Antibody Fv variants against a Herbaspirillum DUF1488 family protein

The target is a DUF1488 family protein from Herbaspirillum: MSKQFLLESPRDTGDDRVTFIIRNNGTMLPGFVTRAALISIGGLTSNNIVALYTEHRARIAEAVKKRMAQPGLVPYIALTLEDLQQALPLQAAQAE

The starting Fv, numbered sequentially along each chain, is: VH: EVTLKESGPALVKPTQTLTLTCTFSGFSLDSFISVVGWIRQPPGKALEWLANIFDDVFPVYNPSLKNRLTISKDTSKNQVVLTMTNMDPVDTATYYCARYASDTFAVWGQGTMVTVSS VL: DIQMTQSPSSLSASVGDRVTITCLASEDIGNDLAWYQQKPGKAPKLLIYATSYKQSGVPSRFSGSGSGTDYTLTISSLQPEDFATYYCQQSFQEPRTFGGGTKVEIK

In silico complex, binder last:
Amino acid sequence: MSKQFLLESPRDTGDDRVTFIIRNNGTMLPGFVTRAALISIGGLTSNNIVALYTEHRARIAEAVKKRMAQPGLVPYIALTLEDLQQALPLQAAQAE
Amino acid sequence: EVTLKESGPALVKPTQTLTLTCTFSGFSLDSFISVVGWIRQPPGKALEWLANIFDDVFPVYNPSLKNRLTISKDTSKNQVVLTMTNMDPVDTATYYCARYASDTFAVWGQGTMVTVSS
Amino acid sequence: DIQMTQSPSSLSASVGDRVTITCLASEDIGNDLAWYQQKPGKAPKLLIYATSYKQSGVPSRFSGSGSGTDYTLTISSLQPEDFATYYCQQSFQEPRTFGGGTKVEIK
């Protein structure tokens, strides 16, 4: 049975970023992405940064999947602009 | 370097509520997302996971104990607090807090021994 | 709940011996397995995560392997400082569960 990554609970935590939960079966890891990173890959300038996240959700999911495949211990996933630039939106419809 | 230290009473009477505090050094709870867990170990026995807390989103509890546990963060004191109600002698154990990384407990506190007896 | 069965519960070995400890999960845990070392009176210390990846500072003599339900910690040449109790832990789903431990003693 393959692992399944789900992104849940996107929220504005007040530091100009969207914080979300990466669920992997029954366990969880926090993640975030900044407004600056989201704006840099295109889309609307908006006071509602959760809407910016939602516009790019498929690309964010693919970036998370690639980061989760890398070895190493991390307390959370902080997506960089580079992570988003390398993600392909067409491939991020579902986690495997 | 991140370090964690547990504190709380060494002796608790049956039916009392236990309150344990985990204090962080080298890391600020109010500056970014972090995950902290509590684990206990009865003398000479295996480790048992109790709870994790993800920032301010929600805690996750061991189902066998969830009616007795509350975990919270006090970011002003750089602390995580665990409360366990209705203590019983079988709850005698060393209690650890630990920082989560990639689904594992990468950094542990030294532990605090809690004895439950009349 | 996923039960983790460790074997043996204890073993005696000499410095220089190859030591193998096994951990059996009650269901497939997708390589989401960690190994910890615990010395008397001390907190556990993470050795191995995700089956085979060593934590920083862990000596090369420690290695992990396995898949599905069967996992192994190997110490290729036991050193005096390796006498301790070893625990496995699954991180595939909540609740996180630990094995019963394997105590490694000097023979």
């Amino acid at each position: 049975m393959s692992k399944q990554f789900l992104l849940e609970s996107p929220r504005d935590t007040g530091d100009d970023r969207v914080t979300f939960i990466i669920r992997n079966n029954g366990t969880m890891l926090p993640g975030f992405v900044t407004r600056a990173a989201l704006i840099s890959i295109g889309g609307l300038t908006s006071n509602n940064i959760v809407a910016l996240y939602t516009e790019h959700r498929a690309r964010i999911a693919e970036a998370v999947k690639k980061r989760m495949a890398q070895p190493g211990l991390v307390p959370y996933i902080a997506l960089t602009l580079e992570d988003l630039q390398q993600a392909l939106p067409l491939q991020a419809a579902q986690a495997e | 370097e991140v370090t964690l230290k547990e504190s709380g009473p060494a002796l608790v009477k049956p039916t009392q509520t236990l309150t344990l505090t985990c204090t962080f050094s080298g890391f600020s709870l109010d500056s970014f997302i972090s995950v902290v867990g509590w684990i206990r170990q009865p003398p000479g026995k295996a480790l048992e996971w109790l709870a994790n807390i993800f920032d301010d989103v929600f805690p996750v509890y061991n189902p066998s104990l969830k009616n007795r546990l509350t975990i919270s963060k006090d970011t002003s004191k750089n602390q995580v607090v665990l409360t366990m109600t209705n203590m019983d002698p079988v709850d005698t154990a060393t209690y650890y807090c630990a920082r989560y990384a990639s689904d594992t407990f990468a950094v542990w506190g030294q532990g605090t021994m809690v004895t439950v007896s009349s | 709940d996923i039960q983790m069965t460790q074997s043996p519960s204890s073993l005696s070995a000499s410095v220089g011996d190859r030591v193998t400890i096994t951990c059996l999960a009650s269901e497939d845990i997708g390589n989401d397995l960690a190994w910890y070392q615990q010395k008397p009176g001390k907190a556990p210390k993470l050795l191995i995560y995700a089956t085979s990846y060593k934590q920083s500072g862990v000596p090369s003599r420690f290695s992990g392997s396995g898949s599905g339900t069967d996992y192994t910690l190997t110490i290729s040449s036991l050193q005096p400082e390796d006498f301790a109790t070893y625990y496995c832990q699954q991180s595939f789903q909540e609740p996180r569960t630990f094995g019963g431990g394997t105590k490694v003693e000097i023979k």

Every structure and binding outcome here comes from prediction, not measurement.

Round 1 tries heavy F32S/S102N and light F92G. Heavy F32 grazes target R17, heavy S102 hydrogen-bonds to the backbone of target G72 and V74 and touches L73, and light F92 rests on target N25. The modelled interface deteriorates, so the start remains the baseline. No reliable pose emerges to show which mutation is responsible.

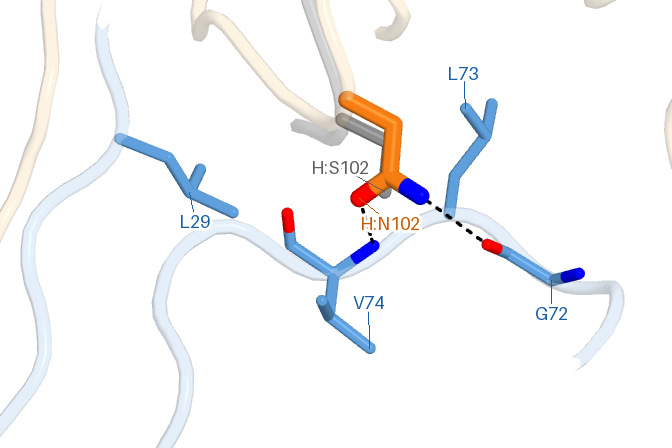
Heavy S102N, with the old side chain in gray, the new in orange, and target L29, G72, L73 and V74 in blue. Each close-up shows one of several predicted models, with close polar atoms joined by dashes; the discussion ignores those that don't recur across predictions.

Round 2 is heavy F54L, replacing a ring that lies against target M28, L29 and P30. The predicted effect is neutral, and the baseline stays. Leucine touches target I21 and M28, so one hydrophobic fit may be standing in for another.

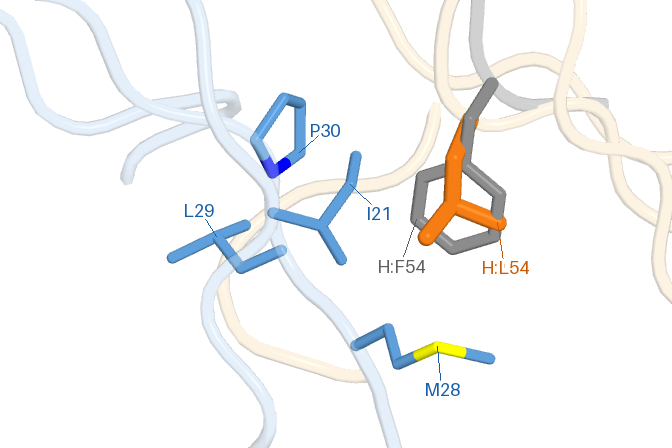
Heavy F54L beside target I21, M28, L29 and P30.

Round 3 makes heavy D103N, where the aspartate only brushes target N24, T27 and M28. The mutation is predicted to be harmless but is not kept. Asparagine hydrogen-bonds to target T27, yet adding that bond and removing the charge apparently count for little.

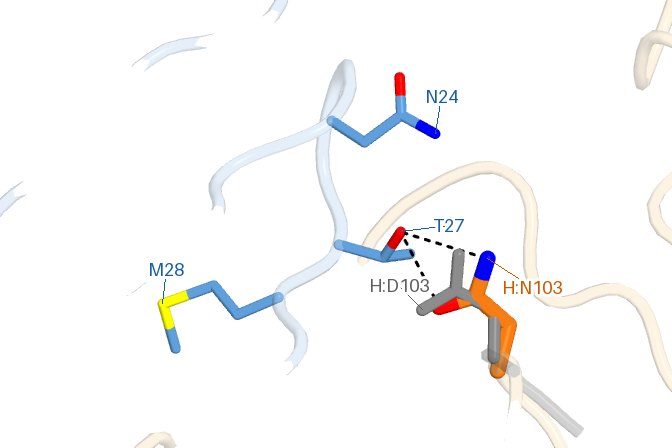
Heavy D103N near target N24, T27 and M28.

Round 4 combines heavy D103F/A106L with light Q55L. Heavy D103 sits loosely by target N24, T27 and M28, while the other two scarcely reach target L73. The modelled interface improves, and this becomes the baseline. Heavy F103 packs against target T27, M28, L29 and M68, and both leucines meet target L73. Covering these largely nonpolar surfaces probably helps, though no single mutation can take the credit.

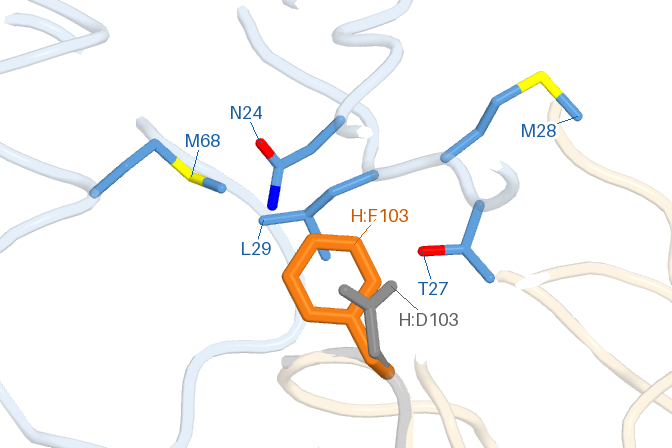
Heavy D103F with target N24, T27, M28, L29 and M68.

Round 5 introduces heavy D30E and light S91Y/F92I. Heavy D30 forms a salt bridge with target R17, light S91 skims target T27, and light F92 touches target N25 and shares a backbone hydrogen bond with G26. The calculation is indifferent, leaving the baseline in place. Heavy E30 loses the bridge, light Y91 gains a backbone hydrogen bond to target T27, and light I92 preserves the old contacts. Gains and losses may cancel.

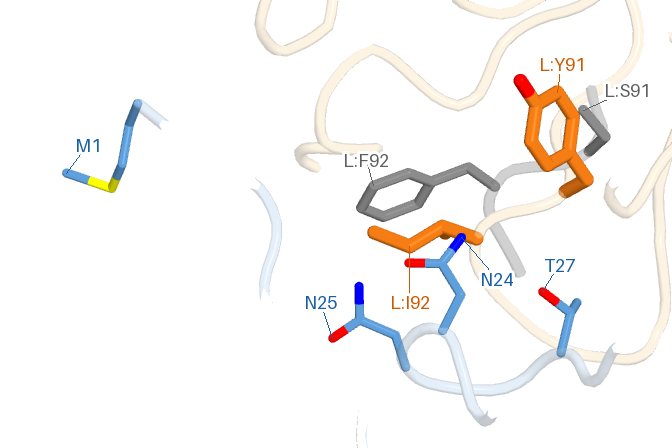
Light S91Y/F92I alongside target M1, N24, N25 and T27.

Round 6 pairs heavy F54W with light L55V. In the baseline, heavy F54 contacts target I21, M28 and P30, and light L55 contacts target L73. The pair is favored by the calculation and carried forward. Tryptophan covers target M28 and P30, valine stays on target L73, and light D32 gains hydrogen bonds to target N24 and N25. The Fv may be seated better overall, but the two contributions cannot be separated.

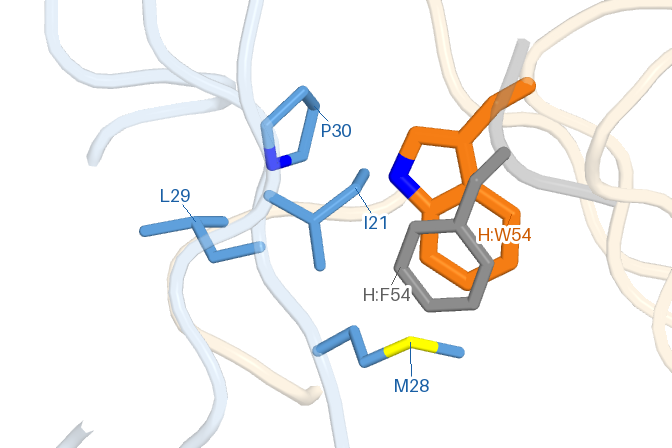
Heavy F54W beside target I21, M28, L29 and P30.

Round 7 tests heavy Y100F/F103L and light D32N. Heavy Y100 lies on target M28 and L29, hydrogen-bonding to the M28 backbone, and heavy F103 contacts target N24, T27, M28, L29 and M68. Light D32 makes a salt bridge with target K3 and bonds to N24 and N25. The predicted effect is strongly negative, and the set is dropped. There is no trustworthy pose, but losing a hydroxyl, a ring and a charge together could plausibly undo several of these interactions.

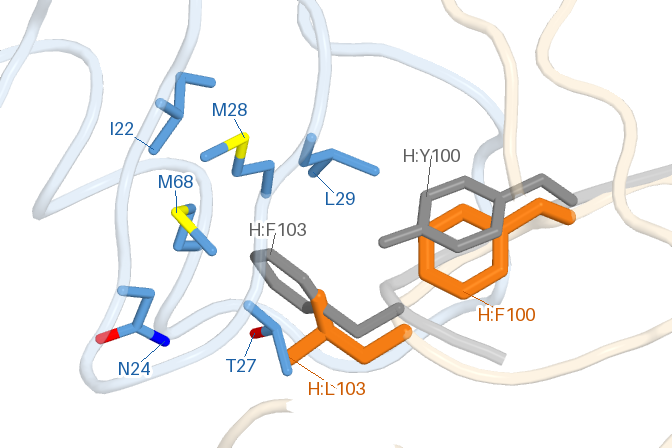
Heavy Y100F/F103L with target I22, N24, T27, M28, L29 and M68.

Round 8 is heavy I33W/D55Y. The isoleucine sits against target T19, P30, F32 and Y76, and the aspartate pairs with target R11. The calculation disfavors the variant, so the baseline holds. Tryptophan keeps target F32 and Y76 but trades T19 and P30 for R17, while tyrosine finds no stable partner. Either the shifted packing or the lost salt bridge could be the cost.

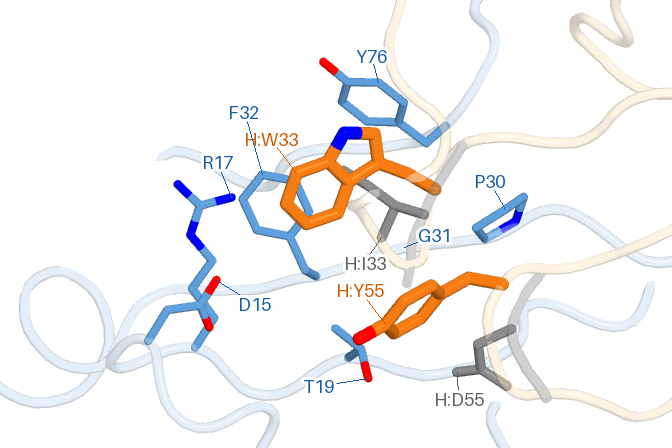
Heavy I33W/D55Y near target R17, T19, P30, F32 and Y76.

Round 9 brings heavy R99P/F103D and light D32S. Heavy R99 leans on target P75, heavy F103 covers the patch around target M28, L29 and M68, and light D32 engages target K3, N24 and N25. The modelled interface deteriorates sharply, and nothing is kept. The pose is uncertain, but proline might distort the loop, aspartate probably suits that greasy patch poorly, and serine cannot form a salt bridge.

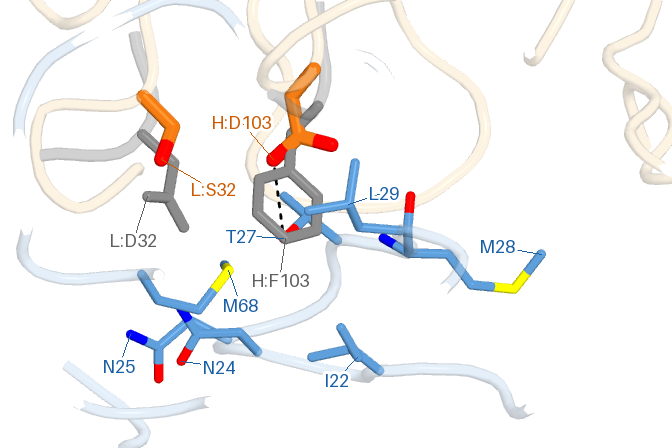
Heavy F103D and light D32S with target N24, N25, T27, M28, L29 and M68.

Round 10 makes heavy L106A alone, exchanging a leucine that contacts target L73 for the starting residue. This is predicted to be helpful and becomes the baseline. Alanine hardly reaches target L73, so the contacts do not explain the gain. The leucine may have been only a passenger in round 4, a good reason to retest grouped mutations singly.

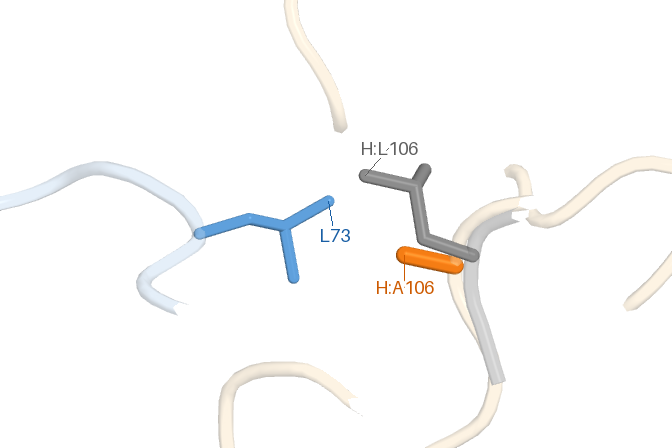
Heavy L106A next to target L73.

Round 11 tries light S91G/F92Q. The serine has a backbone hydrogen bond to target T27, and the phenylalanine engages target N25 and G26. The predicted effect is negative, and the baseline is unchanged. Glycine loses its bond, although glutamine retains the old contacts and adds a backbone bond to target T27. Light D32 also loses its bond to target N25. A more flexible loop is one possible cause.

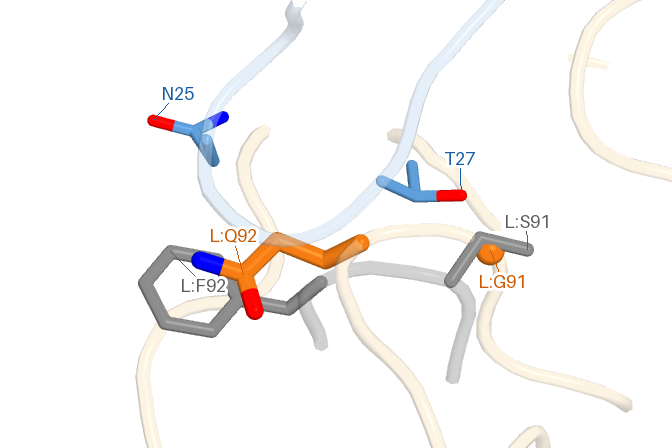
Light S91G/F92Q beside target N25 and T27.

Round 12 combines heavy I33V/Y100M with light F92M. These positions contact, respectively, target P30, F32 and Y76, target M28 and L29, and target N25 and G26. The combination is disfavored by the calculation and set aside. Heavy V33 no longer reaches target P30, heavy M100 keeps only target L29, and light M92 preserves its contacts. That suggests the heavy-chain losses matter more, including the hydrogen bond to target M28.

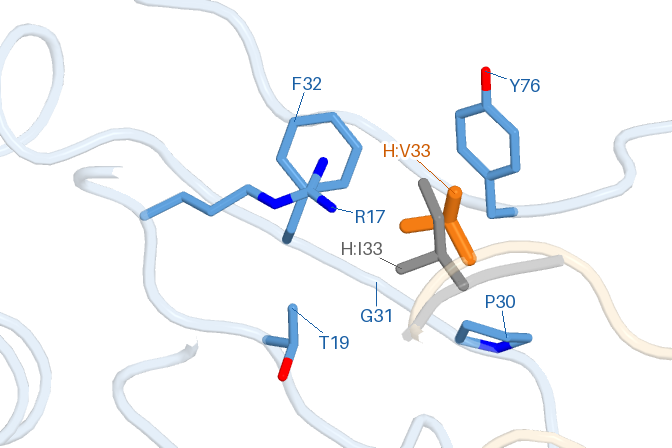
Heavy I33V with target R17, T19, P30, G31, F32 and Y76.

Round 13 is heavy I33M/F103N. The isoleucine rests on target P30, F32 and Y76, and the ring on target F5, N24, T27, M28, L29 and M68. The pair is predicted to be very harmful and is discarded. Methionine holds its partners and adds target G31, whereas asparagine merely grazes target T27 and M28. Lost aromatic packing is the likelier cause, consistent with asparagine doing no better than aspartate in round 3.

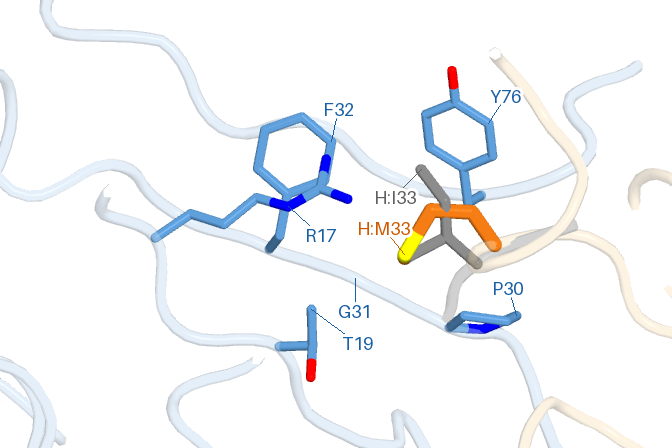
Heavy I33M near target R17, T19, P30, G31, F32 and Y76.

Round 14 tests heavy I33E/R99L, changing the isoleucine on target P30, F32 and Y76 and the arginine on target P75. The calculation strongly disfavors it, and the baseline stands. Glutamate gains a salt bridge to target R17 but leaves P30, while heavy D30 loses its own bridge to that arginine. Leucine makes no lasting contact. The variant seems to give up packing just to swap one ion pair for another.

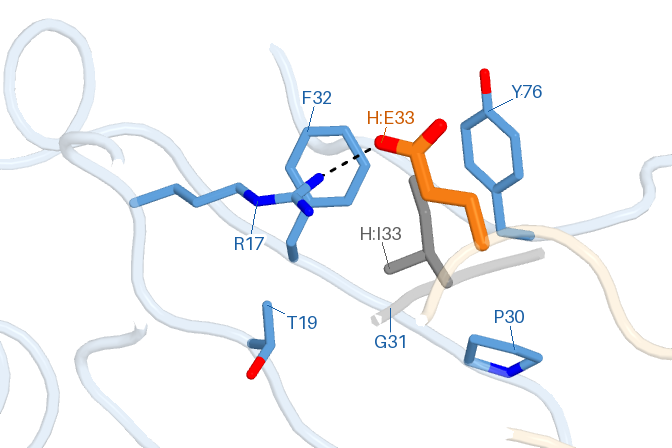
Heavy I33E beside target R17, T19, P30, G31, F32 and Y76.

Round 15 pairs heavy D55W with light V55W. The aspartate bridges to target R11, and the valine touches target L73. The modelled interface deteriorates greatly, so neither is kept. Heavy W55 has no consistent contact, though heavy D56 takes over the bridge, and light W55 stays on target L73. The bulky rings may disturb the fit, but the contacts explain the size of the drop poorly.

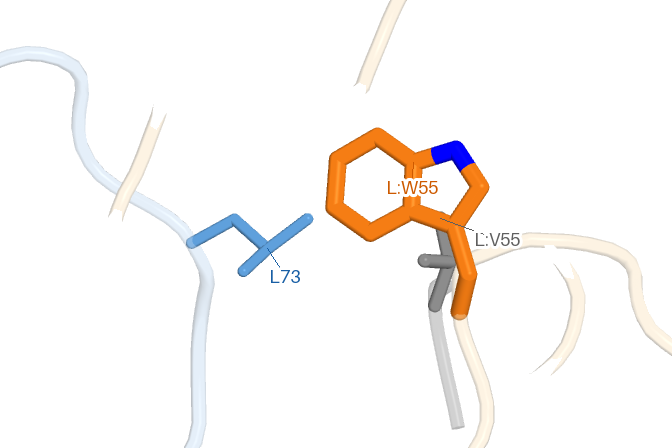
Light V55W next to target L73.

The best design is the round 10 baseline, which carries heavy F54W/D103F and light Q55V and is predicted to bind far better than the start: VH: EVTLKESGPALVKPTQTLTLTCTFSGFSLDSFISVVGWIRQPPGKALEWLANIWDDVFPVYNPSLKNRLTISKDTSKNQVVLTMTNMDPVDTATYYCARYASFTFAVWGQGTMVTVSS VL: DIQMTQSPSSLSASVGDRVTITCLASEDIGNDLAWYQQKPGKAPKLLIYATSYKVSGVPSRFSGSGSGTDYTLTISSLQPEDFATYYCQQSFQEPRTFGGGTKVEIK

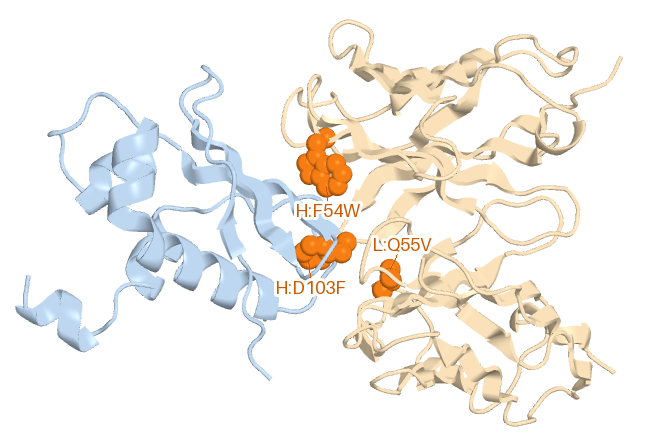
The final complex, with the target pale blue, the binder pale orange, and heavy F54W/D103F and light Q55V as orange spheres.

Overall, the predictions favor aromatic side chains over the target strand from T27 to P30: phenylalanine at heavy 103, tryptophan at heavy 54, and tyrosine at heavy 100, which also bonds to the target backbone. They favor isoleucine at heavy 33 against target P30, F32 and Y76. Around target L73, small side chains suffice, with valine at light 55 and alanine at heavy 106, while heavy S102 bonds to the target V74 backbone and heavy R99 rests on target P75.

The favored design also keeps aspartates at heavy 30, heavy 55 and light 32, facing target R17, R11 and K3 respectively, along with light S91 and F92 beside target N25 to T27. The calculation leans against polar residues at heavy 103, large rings at position 55 of either chain, and removing the charge at light 32. Most of these preferences come from grouped mutations, so they are less certain for any one position than for the combinations tried.